The target is a DUF1844 domain-containing protein from the Cyanobacteriota/Melainabacteria group: MRNDSDTNIAVPIAQDRLQGLEQELLAAETKYGLQSGEAGLALMALVEFLQTRPGNEERIKRLNERIDEIYEIYKAACEE

The starting antibody Fv, numbered sequentially along each chain (H: heavy, L: light, no prefix for the target): VH: QVQLQQSGAELMKPGASVKISCKATGYSITGHTMAWVKQRPGHGLEWIGEIFPSLDFLNYNEKFKGKATFTADTSSNTAYMQLSSLTSEDSAVYYCARLNTKKGGLDYWGQGTTLTVSS VL: DIQMTQTTSSLSASLGDRVTISCRASQDISNKLNWYQQKPDGTVKLLIYYASSLQSGVPSRFSGSGSGTDYSLTISNLEQEDIATYFCQQQVSFRSTFGGGTKLEIK

Predicted complex (target, then binder):
């Protein structure tokens, strides 16, 4: 059990997690493309994390718009 | 007519790996998403993830990352799911199912593959 | 993740009855909801897609309704072959989830 202040430890851990998710998004975009399914998955992971934090509502909205666009492209790739 | 035929029941020991096949007839798996679903006795259906072979796109439920691995062999029109490091929690019936993106639903299902993991 | 809830896990009804099975999403899913039938032998079929559209080959006594977060499957004139477990599923985007299922038994 940790006895240190949660506020001091929690802030660096949250920033590290956020930075890691942003790096994974960039990696997916670079390797697979900005509108790839892999970029879509990385965006969804980033949104999931941001939803646990106050103050991100506008960013989440823009990220969800990107996810929706990617999913429509994904569906269009499906053969009939 | 579309059909998904899965491999037969498996009896496995803890710690082993198993590979379940799902052979499609009546369409090409190359341009379609194949989903995988788990059902434990007395439990509901649990979405494991999906593969879209022509894009080499793999999408796993977070719960199954590291447990399940999807592959596809487009020359035999067969999708595969491998489950690793088996435990009793992996004992279940496993289904493959095709996603119809126009409908947004899983319109054809395999017959299910029963996996029993026993000590 | 979007959680799908079927609060009724088991339901008994008589032949000829009208049965309604409910499903609730934890957020608006914009009618991107499907219904599946699983027979006792394990066979699974799509019944309804996009909340209310009937899958080809499914009897017209099955219908779906609802919007937003609340959805229902209705079976009119219940028949013996309708003994099954019924699952709802959302397919809004890349992540999909199922409801817990509703087992239908004939009295």
């Amino acid at each position: 059990m940790r006895n240190d202040s949660d506020t001091n430890i929690a802030v660096p851990i949250a920033q590290d997690r956020l930075q890691g998710l942003e790096q994974e998004l960039l990696a997916a975009e670079t390797k697979y493309g900005l509108q790839s399914g892999e970029a879509g998955l990385a965006l969804m992971a980033l949104v999931e994390f941001l939803q646990t934090r106050p103050g991100n509502e506008e960013r989440i909205k823009r990220l969800n718009e990107r996810i929706d666009e990617i999913y429509e492209i994904y569906k269009a790739a499906c053969e009939e | 007519q579309v059909q998904l035929q899965q491999s037969g029941a498996e009896l496995m020991k803890p710690g082993a790996s198993v590979k379940i096949s799902c052979k499609a007839t009546g369409y090409s798996i190359t341009g379609h998403t194949m989903a995988w679903v788990k059902q434990r006795p007395g439990h509901g259906l649990e979405w494991i993830g999906e593969i879209f072979p022509s894009l080499d796109f793999l999408n796993y439920n977070e719960k199954f990352k590291g447990k399940a691995t999807f592959t596809a062999d487009t020359s035999s029109n067969t999708a595969y799911m491998q489950l690793s490091s088996l435990t009793s929690e992996d004992s279940a019936v496993y289904y493959c199912a095709r996603l119809n993106t126009k409908k947004g639903g899983l319109d054809y299902w395999g017959q299910g593959t029963t996996l029993t993991v026993s000590s | 993740d979007i959680q799908m809830t079927q609060t009724t896990s088991s339901l008994s009804a008589s032949l000829g009855d009208r049965v309604t099975i409910s499903c609730r999403a934890s957020q608006d899913i914009s009618n991107k909801l499907n219904w599946y039938q699983q027979k006792p032998d394990g066979t699974v079929k799509l019944l309804i897609y996009y909340a209310s559209s009937l899958q080809s080959g499914v009897p017209s006594r099955f219908s779906g309704s609802g919007s937003g977060t609340d959805y229902s499957l209705t079976i009119s004139n219940l028949e013996q072959e309708d003994i099954a477990t019924y699952f709802c599923q959302q397919q809004v985007s890349f992540r999909s989830t199922f409801g817990g299922g509703t087992k239908l038994e004939i009295k």

Every structure and change in binding described here is a model's estimate, and none has been measured.

Round 1 combines H:F57G/L:F94V/L:R95S. H:F57 lies against G37, E38, L41 and Y74, L:F94 against L41, M44, I70, Y71 and Y74, and L:R95 against M44. The variant is predicted to bind far more weakly, so the starting design remains the parent. The model cannot place it reliably. Shrinking three large side chains probably strips away too much contact with the target's helices.

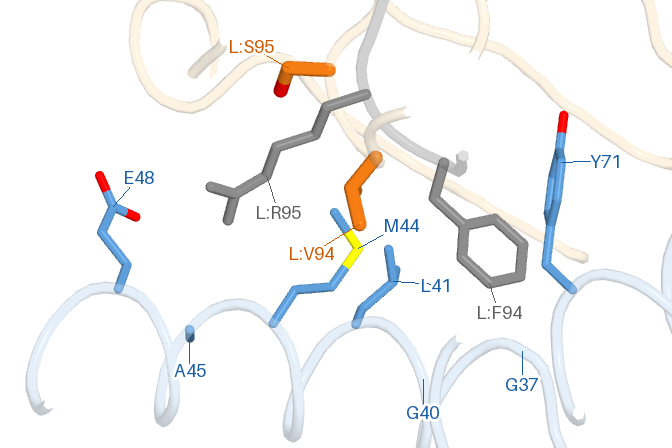
L:F94V/L:R95S laid onto the parent's pose near L41, M44, E48 and Y71, with old side chains gray, new ones orange and target residues blue. Only one of the repeated predictions is pictured each time, with dashes for its possible hydrogen bonds; the text goes by what most predictions agree on, which may be fewer bonds.

Round 2 tries H:G104D in CDR-H3, where the glycine has no lasting contact with the target. Predicted binding is tighter, and this becomes the parent. The aspartate forms a hydrogen bond with Y71 and a salt bridge with K75. A short acidic side chain seems well suited here, reaching two polar partners from a previously unused position.

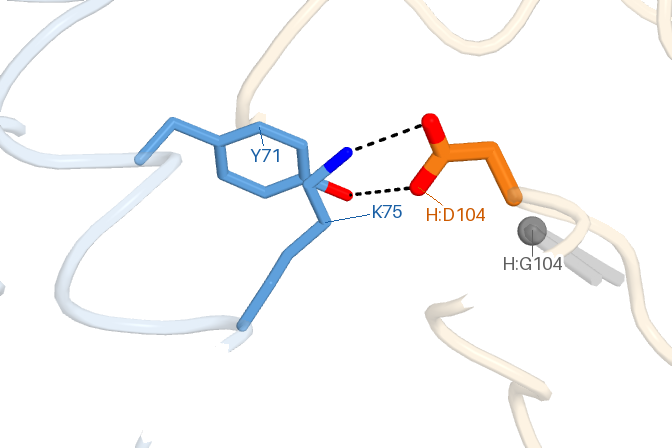
H:G104D with Y71 and K75.

In round 3, L:S93F replaces a serine that hydrogen bonds to D68 and rests against Y71. The variant is expected to bind more weakly and is set aside. The ring meets I67, I70, Y71 and Y74, and H:D104 now leans on Y71, but the bond to D68 is gone. More contact is not always a better fit, and this position may prefer something small.

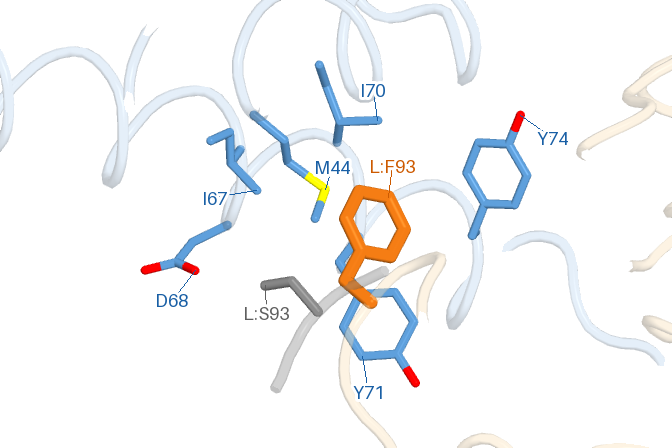
L:S93F with I67, D68, I70, Y71 and Y74.

Round 4 makes L:F94V alone, changing the ring that sits among L41, M44, I70, Y71 and Y74. Computed binding is far weaker, with no dependable arrangement of the complex. Valine is hydrophobic too, but probably too short to fill this pocket. This replacement by itself could account for the result of round 1.

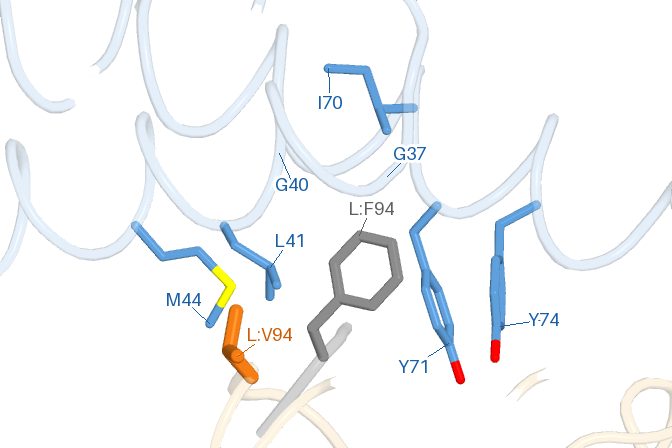
L:F94V laid onto the parent's pose among L41, M44, I70, Y71 and Y74.

Round 5 tests H:G31D, at a glycine whose backbone hydrogen bonds to the backbone of E79. The model predicts weaker binding. That bond survives, but the aspartate brings its negative charge up against E79. H:H32 also loses its packing with C78 and E79, and H:L55 with Y74. Repulsion, or simply the added bulk, may disturb this edge of the interface.

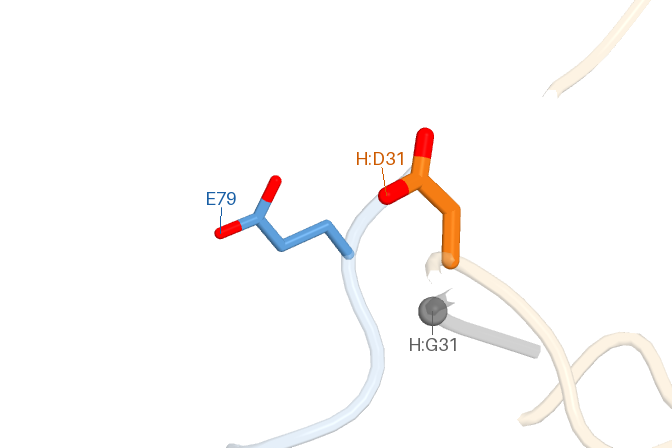
H:G31D beside E79.

Round 6 introduces H:T101R, where threonine rests on K75 and C78. This variant is predicted to bind more weakly. Arginine keeps both contacts, reaches Y74 and hydrogen bonds to Y71, while H:D104 settles against Y71 and H:H32 leaves C78. The contacts do not clearly explain the result, though a positive charge near K75 could be a cost.

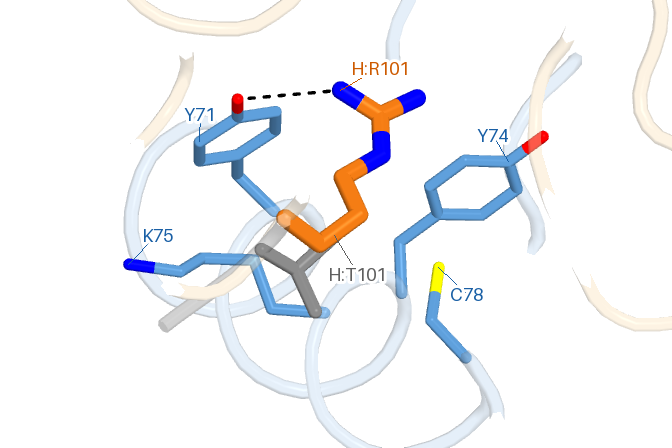
H:T101R with Y71, Y74, K75 and C78.

In round 7, L:R95N changes an arginine that lies along M44 and, in the current parent, forms a salt bridge with E48. Predicted binding becomes far weaker, and the pose is uncertain. Asparagine, like the serine of round 1, is short and neutral, so it probably can neither cover the methionine nor pair with the glutamate.

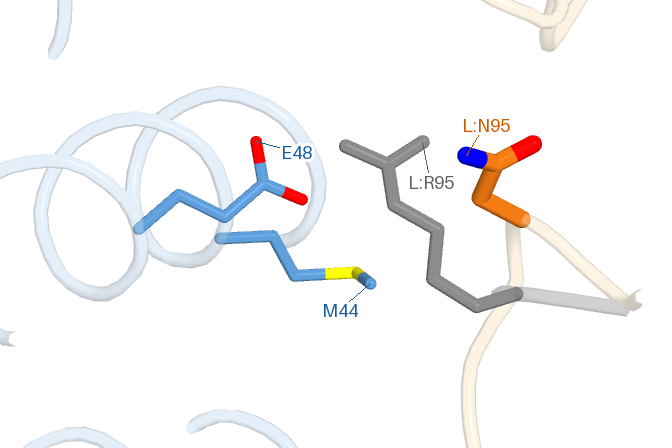
L:R95N laid onto the parent's pose near M44 and E48.

Round 8 brings together H:F57Y/H:T101W/L:F94W. The two phenylalanines share L41 and Y74 among their partners, and the threonine touches K75 and C78. The combination is expected to bind far more weakly, and no trustworthy complex emerges. All three side chains grow, so crowding is plausible, but no single one can be blamed.

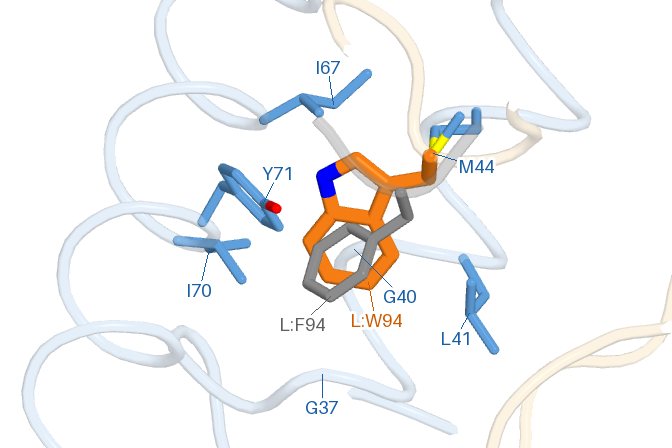
L:F94W laid onto the parent's pose near L41, M44, I70 and Y71.

Round 9 is H:F57I/H:N59F/L:S93L. H:F57 covers G37, E38, L41 and Y74, H:N59 touches L41, and L:S93 meets D68 and Y71. Far weaker binding is predicted, again without a settled pose. Trading a flat ring for a branched chain while enlarging two small polar residues may spoil the fit, however hydrophobic the replacements are.

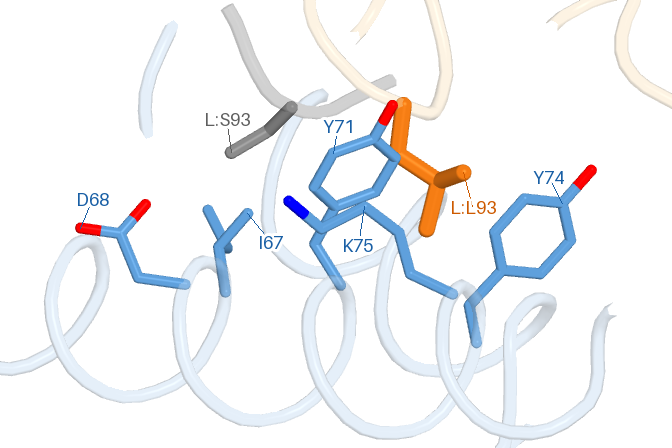
L:S93L laid onto the parent's pose near I67, D68 and Y71.

Round 10 makes H:L55A at a leucine that contacts only Y74. The variant is modelled as binding more weakly. Alanine has no consistent partner, and H:H32 loses C78. In this parent, the leucine apparently gives useful cover to the tyrosine.

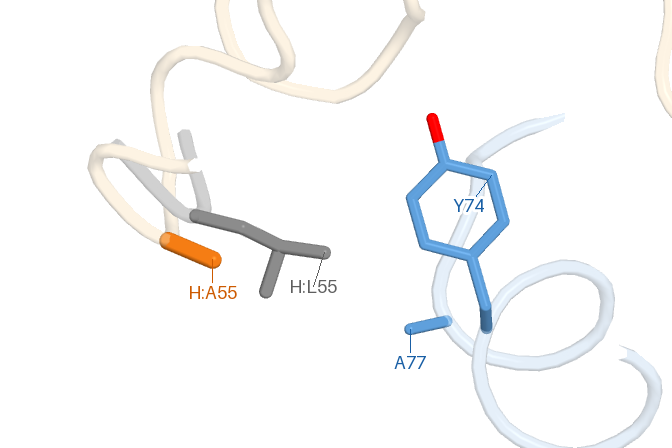
H:L55A with Y74 and A77.

Round 11 joins H:G31A/H:N59L/H:K102Y. The glycine bonds to the E79 backbone, the asparagine touches L41, and the lysine lies against E80 in a salt bridge. The prediction is for far weaker binding, with the antibody's placement unresolved. Losing the charge pair may contribute, as may new bulk at H:31 or H:59, but the effects cannot be separated.

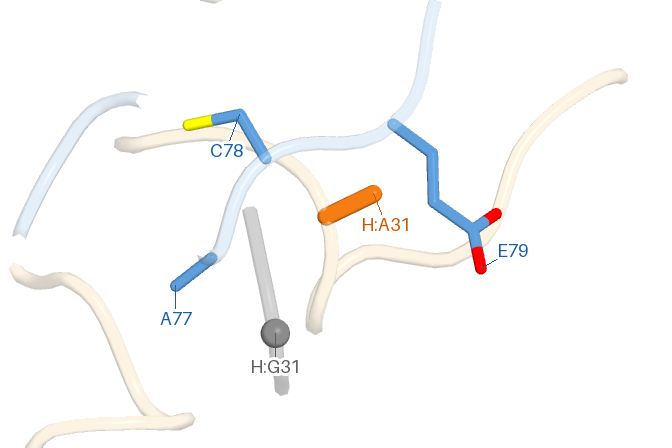
H:G31A near A77, C78 and E79.

Round 12 tries H:F57M/H:L99A/L:S93K. H:F57 spans G37, E38, L41 and Y74, H:L99 only grazes Y71, and L:S93 engages D68 and Y71. Together they are predicted to bind more weakly. Methionine keeps all of the ring's partners except E38, alanine makes no regular contact, and lysine meets M44, I67 and Y71 while forming a salt bridge with D68. Elsewhere, H:H32 loses C78, H:T101 loses K75 and L:F94 loses M44. The new charge pair seemingly cannot offset the looser packing.

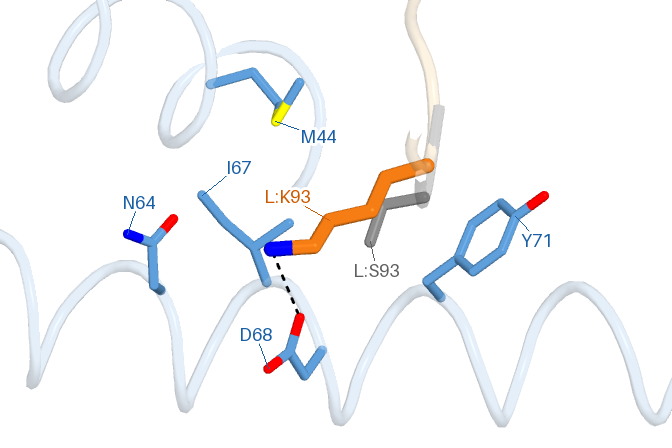
L:S93K with M44, I67, D68 and Y71.

In round 13, H:L99F changes the leucine that brushes Y71. The variant is predicted to bind more tightly and takes over as the parent. The ring rests on K75, plausibly against the nonpolar stem of its side chain. That appears to outweigh two drawbacks: L:K32 now lies near the similarly charged K75, and L:S93 gives up its bond to D68 and its packing with Y71.

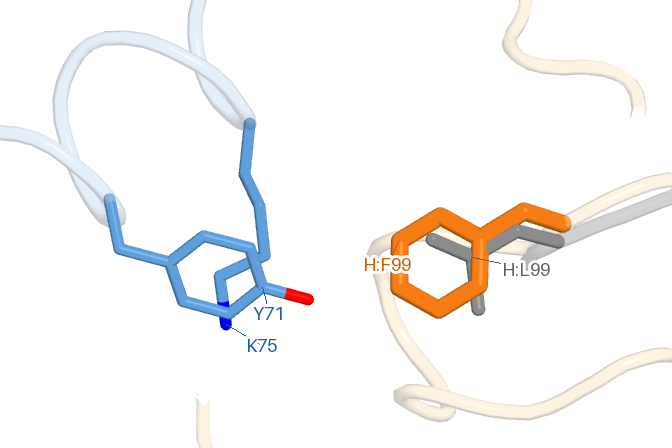
H:L99F with Y71 and K75.

Round 14 combines H:H32R/H:F52L/L:Q91K. The histidine touches C78 and E79 and bonds to the E79 backbone, the phenylalanine covers Y74, A77 and C78, and the glutamine hardly reaches Y71. Tighter binding is predicted, and all three replacements pass into the new parent. Arginine lies along E79 and E80 and hydrogen bonds to the E80 backbone. Leucine retains Y74 and C78, and L:K91 stays marginal. H:K102 gains packing with E80, while H:L55 leaves Y74. A long basic side chain may suit the target's acidic tail, though no replacement can be credited individually.

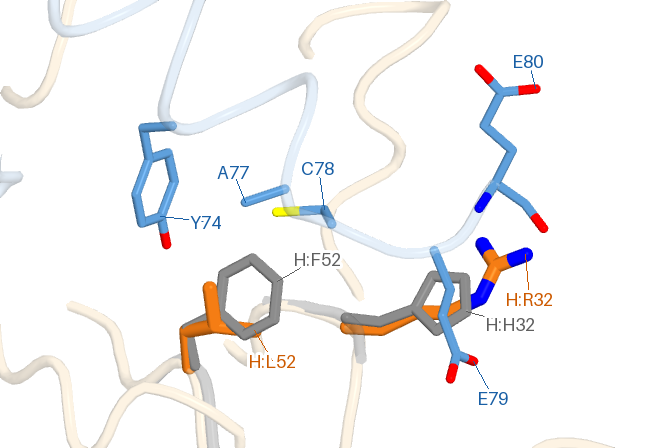
H:H32R/H:F52L with Y74, A77, C78, E79 and E80.

Round 15 tests L:F94H, at the ring that now touches G37 as well as L41, M44, I70, Y71 and Y74. The variant is expected to bind far more weakly, and the model finds no convincing pose. Histidine is aromatic but smaller and more polar. Taken with the valine and tryptophan variants, this suggests a pocket closely matched to phenylalanine.

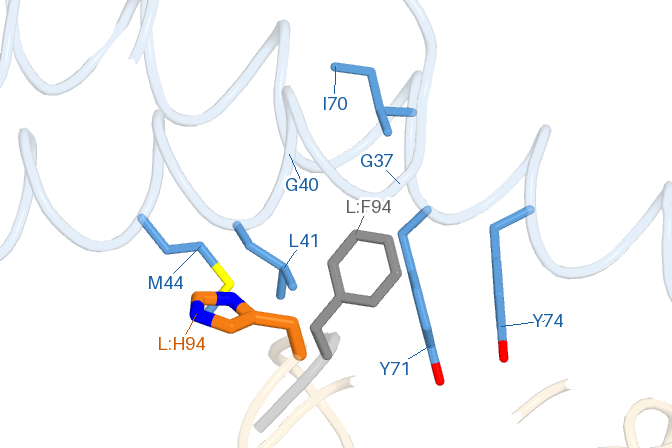
L:F94H laid onto the parent's pose among L41, M44, I70, Y71 and Y74.

Round 16 makes H:L52I/H:T101V/L:V92G. The leucine contacts Y74 and C78, the threonine K75 and C78, and the valine only skims Y71. Predicted binding is far weaker, and the parent is kept. Isoleucine holds the same partners and glycine remains peripheral, but H:V101 trades K75 and C78 for E80. L:K91 gains a hydrogen bond to Y71, and L:S93 swaps its backbone bond with Y71 for packing there and a bond to D68. H:F57 loses E38 and L:F94 loses G37. These scattered changes suggest shifted loops, with no one replacement identifiable as the cause.

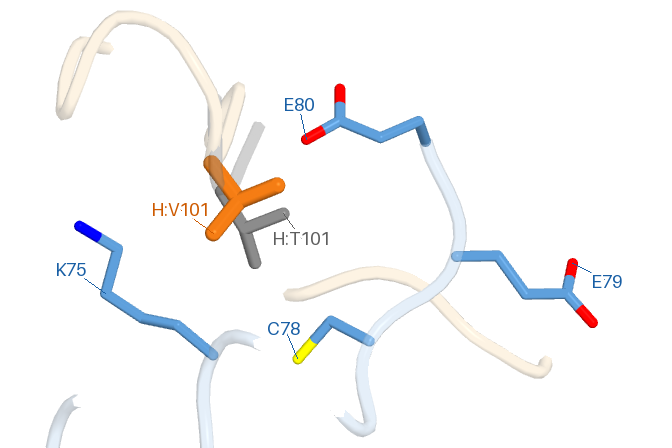
H:T101V with K75, C78, E79 and E80.

The best design comes from round 14 and carries H:H32R/H:F52L/H:L99F/H:G104D/L:Q91K. It has a confidently modelled interface and is predicted to bind far more tightly than the starting design: VH: QVQLQQSGAELMKPGASVKISCKATGYSITGRTMAWVKQRPGHGLEWIGEILPSLDFLNYNEKFKGKATFTADTSSNTAYMQLSSLTSEDSAVYYCARFNTKKDGLDYWGQGTTLTVSS VL: DIQMTQTTSSLSASLGDRVTISCRASQDISNKLNWYQQKPDGTVKLLIYYASSLQSGVPSRFSGSGSGTDYSLTISNLEQEDIATYFCQQKVSFRSTFGGGTKLEIK

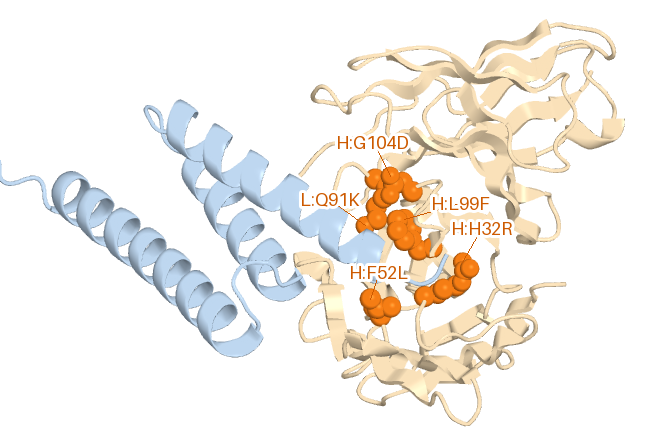
The final complex, with the target pale blue, the binder pale orange and side chains that differ from the start as orange spheres.

Against this target, the predictions favor phenylalanine at L:94, filling the pocket of L41, M44, I70, Y71 and Y74, and a long basic side chain at L:95, covering M44 and pairing with E48. H:F57 and H:N59 meet L41, while H:T33 and H:L52 meet Y74, although H:57 and H:59 were changed only in combinations. Near K75, the model prefers an acid at H:104, threonine at H:101 and phenylalanine at H:99, even though that ring's contact does not persist in the final complex. At the acidic tail, it favors glycine at H:31 and is compatible with basic residues at H:32 and H:102. The predictions argue against shrinking L:F94, L:R95 or H:L55, making L:94 polar, enlarging L:S93, or placing a negative charge beside E79.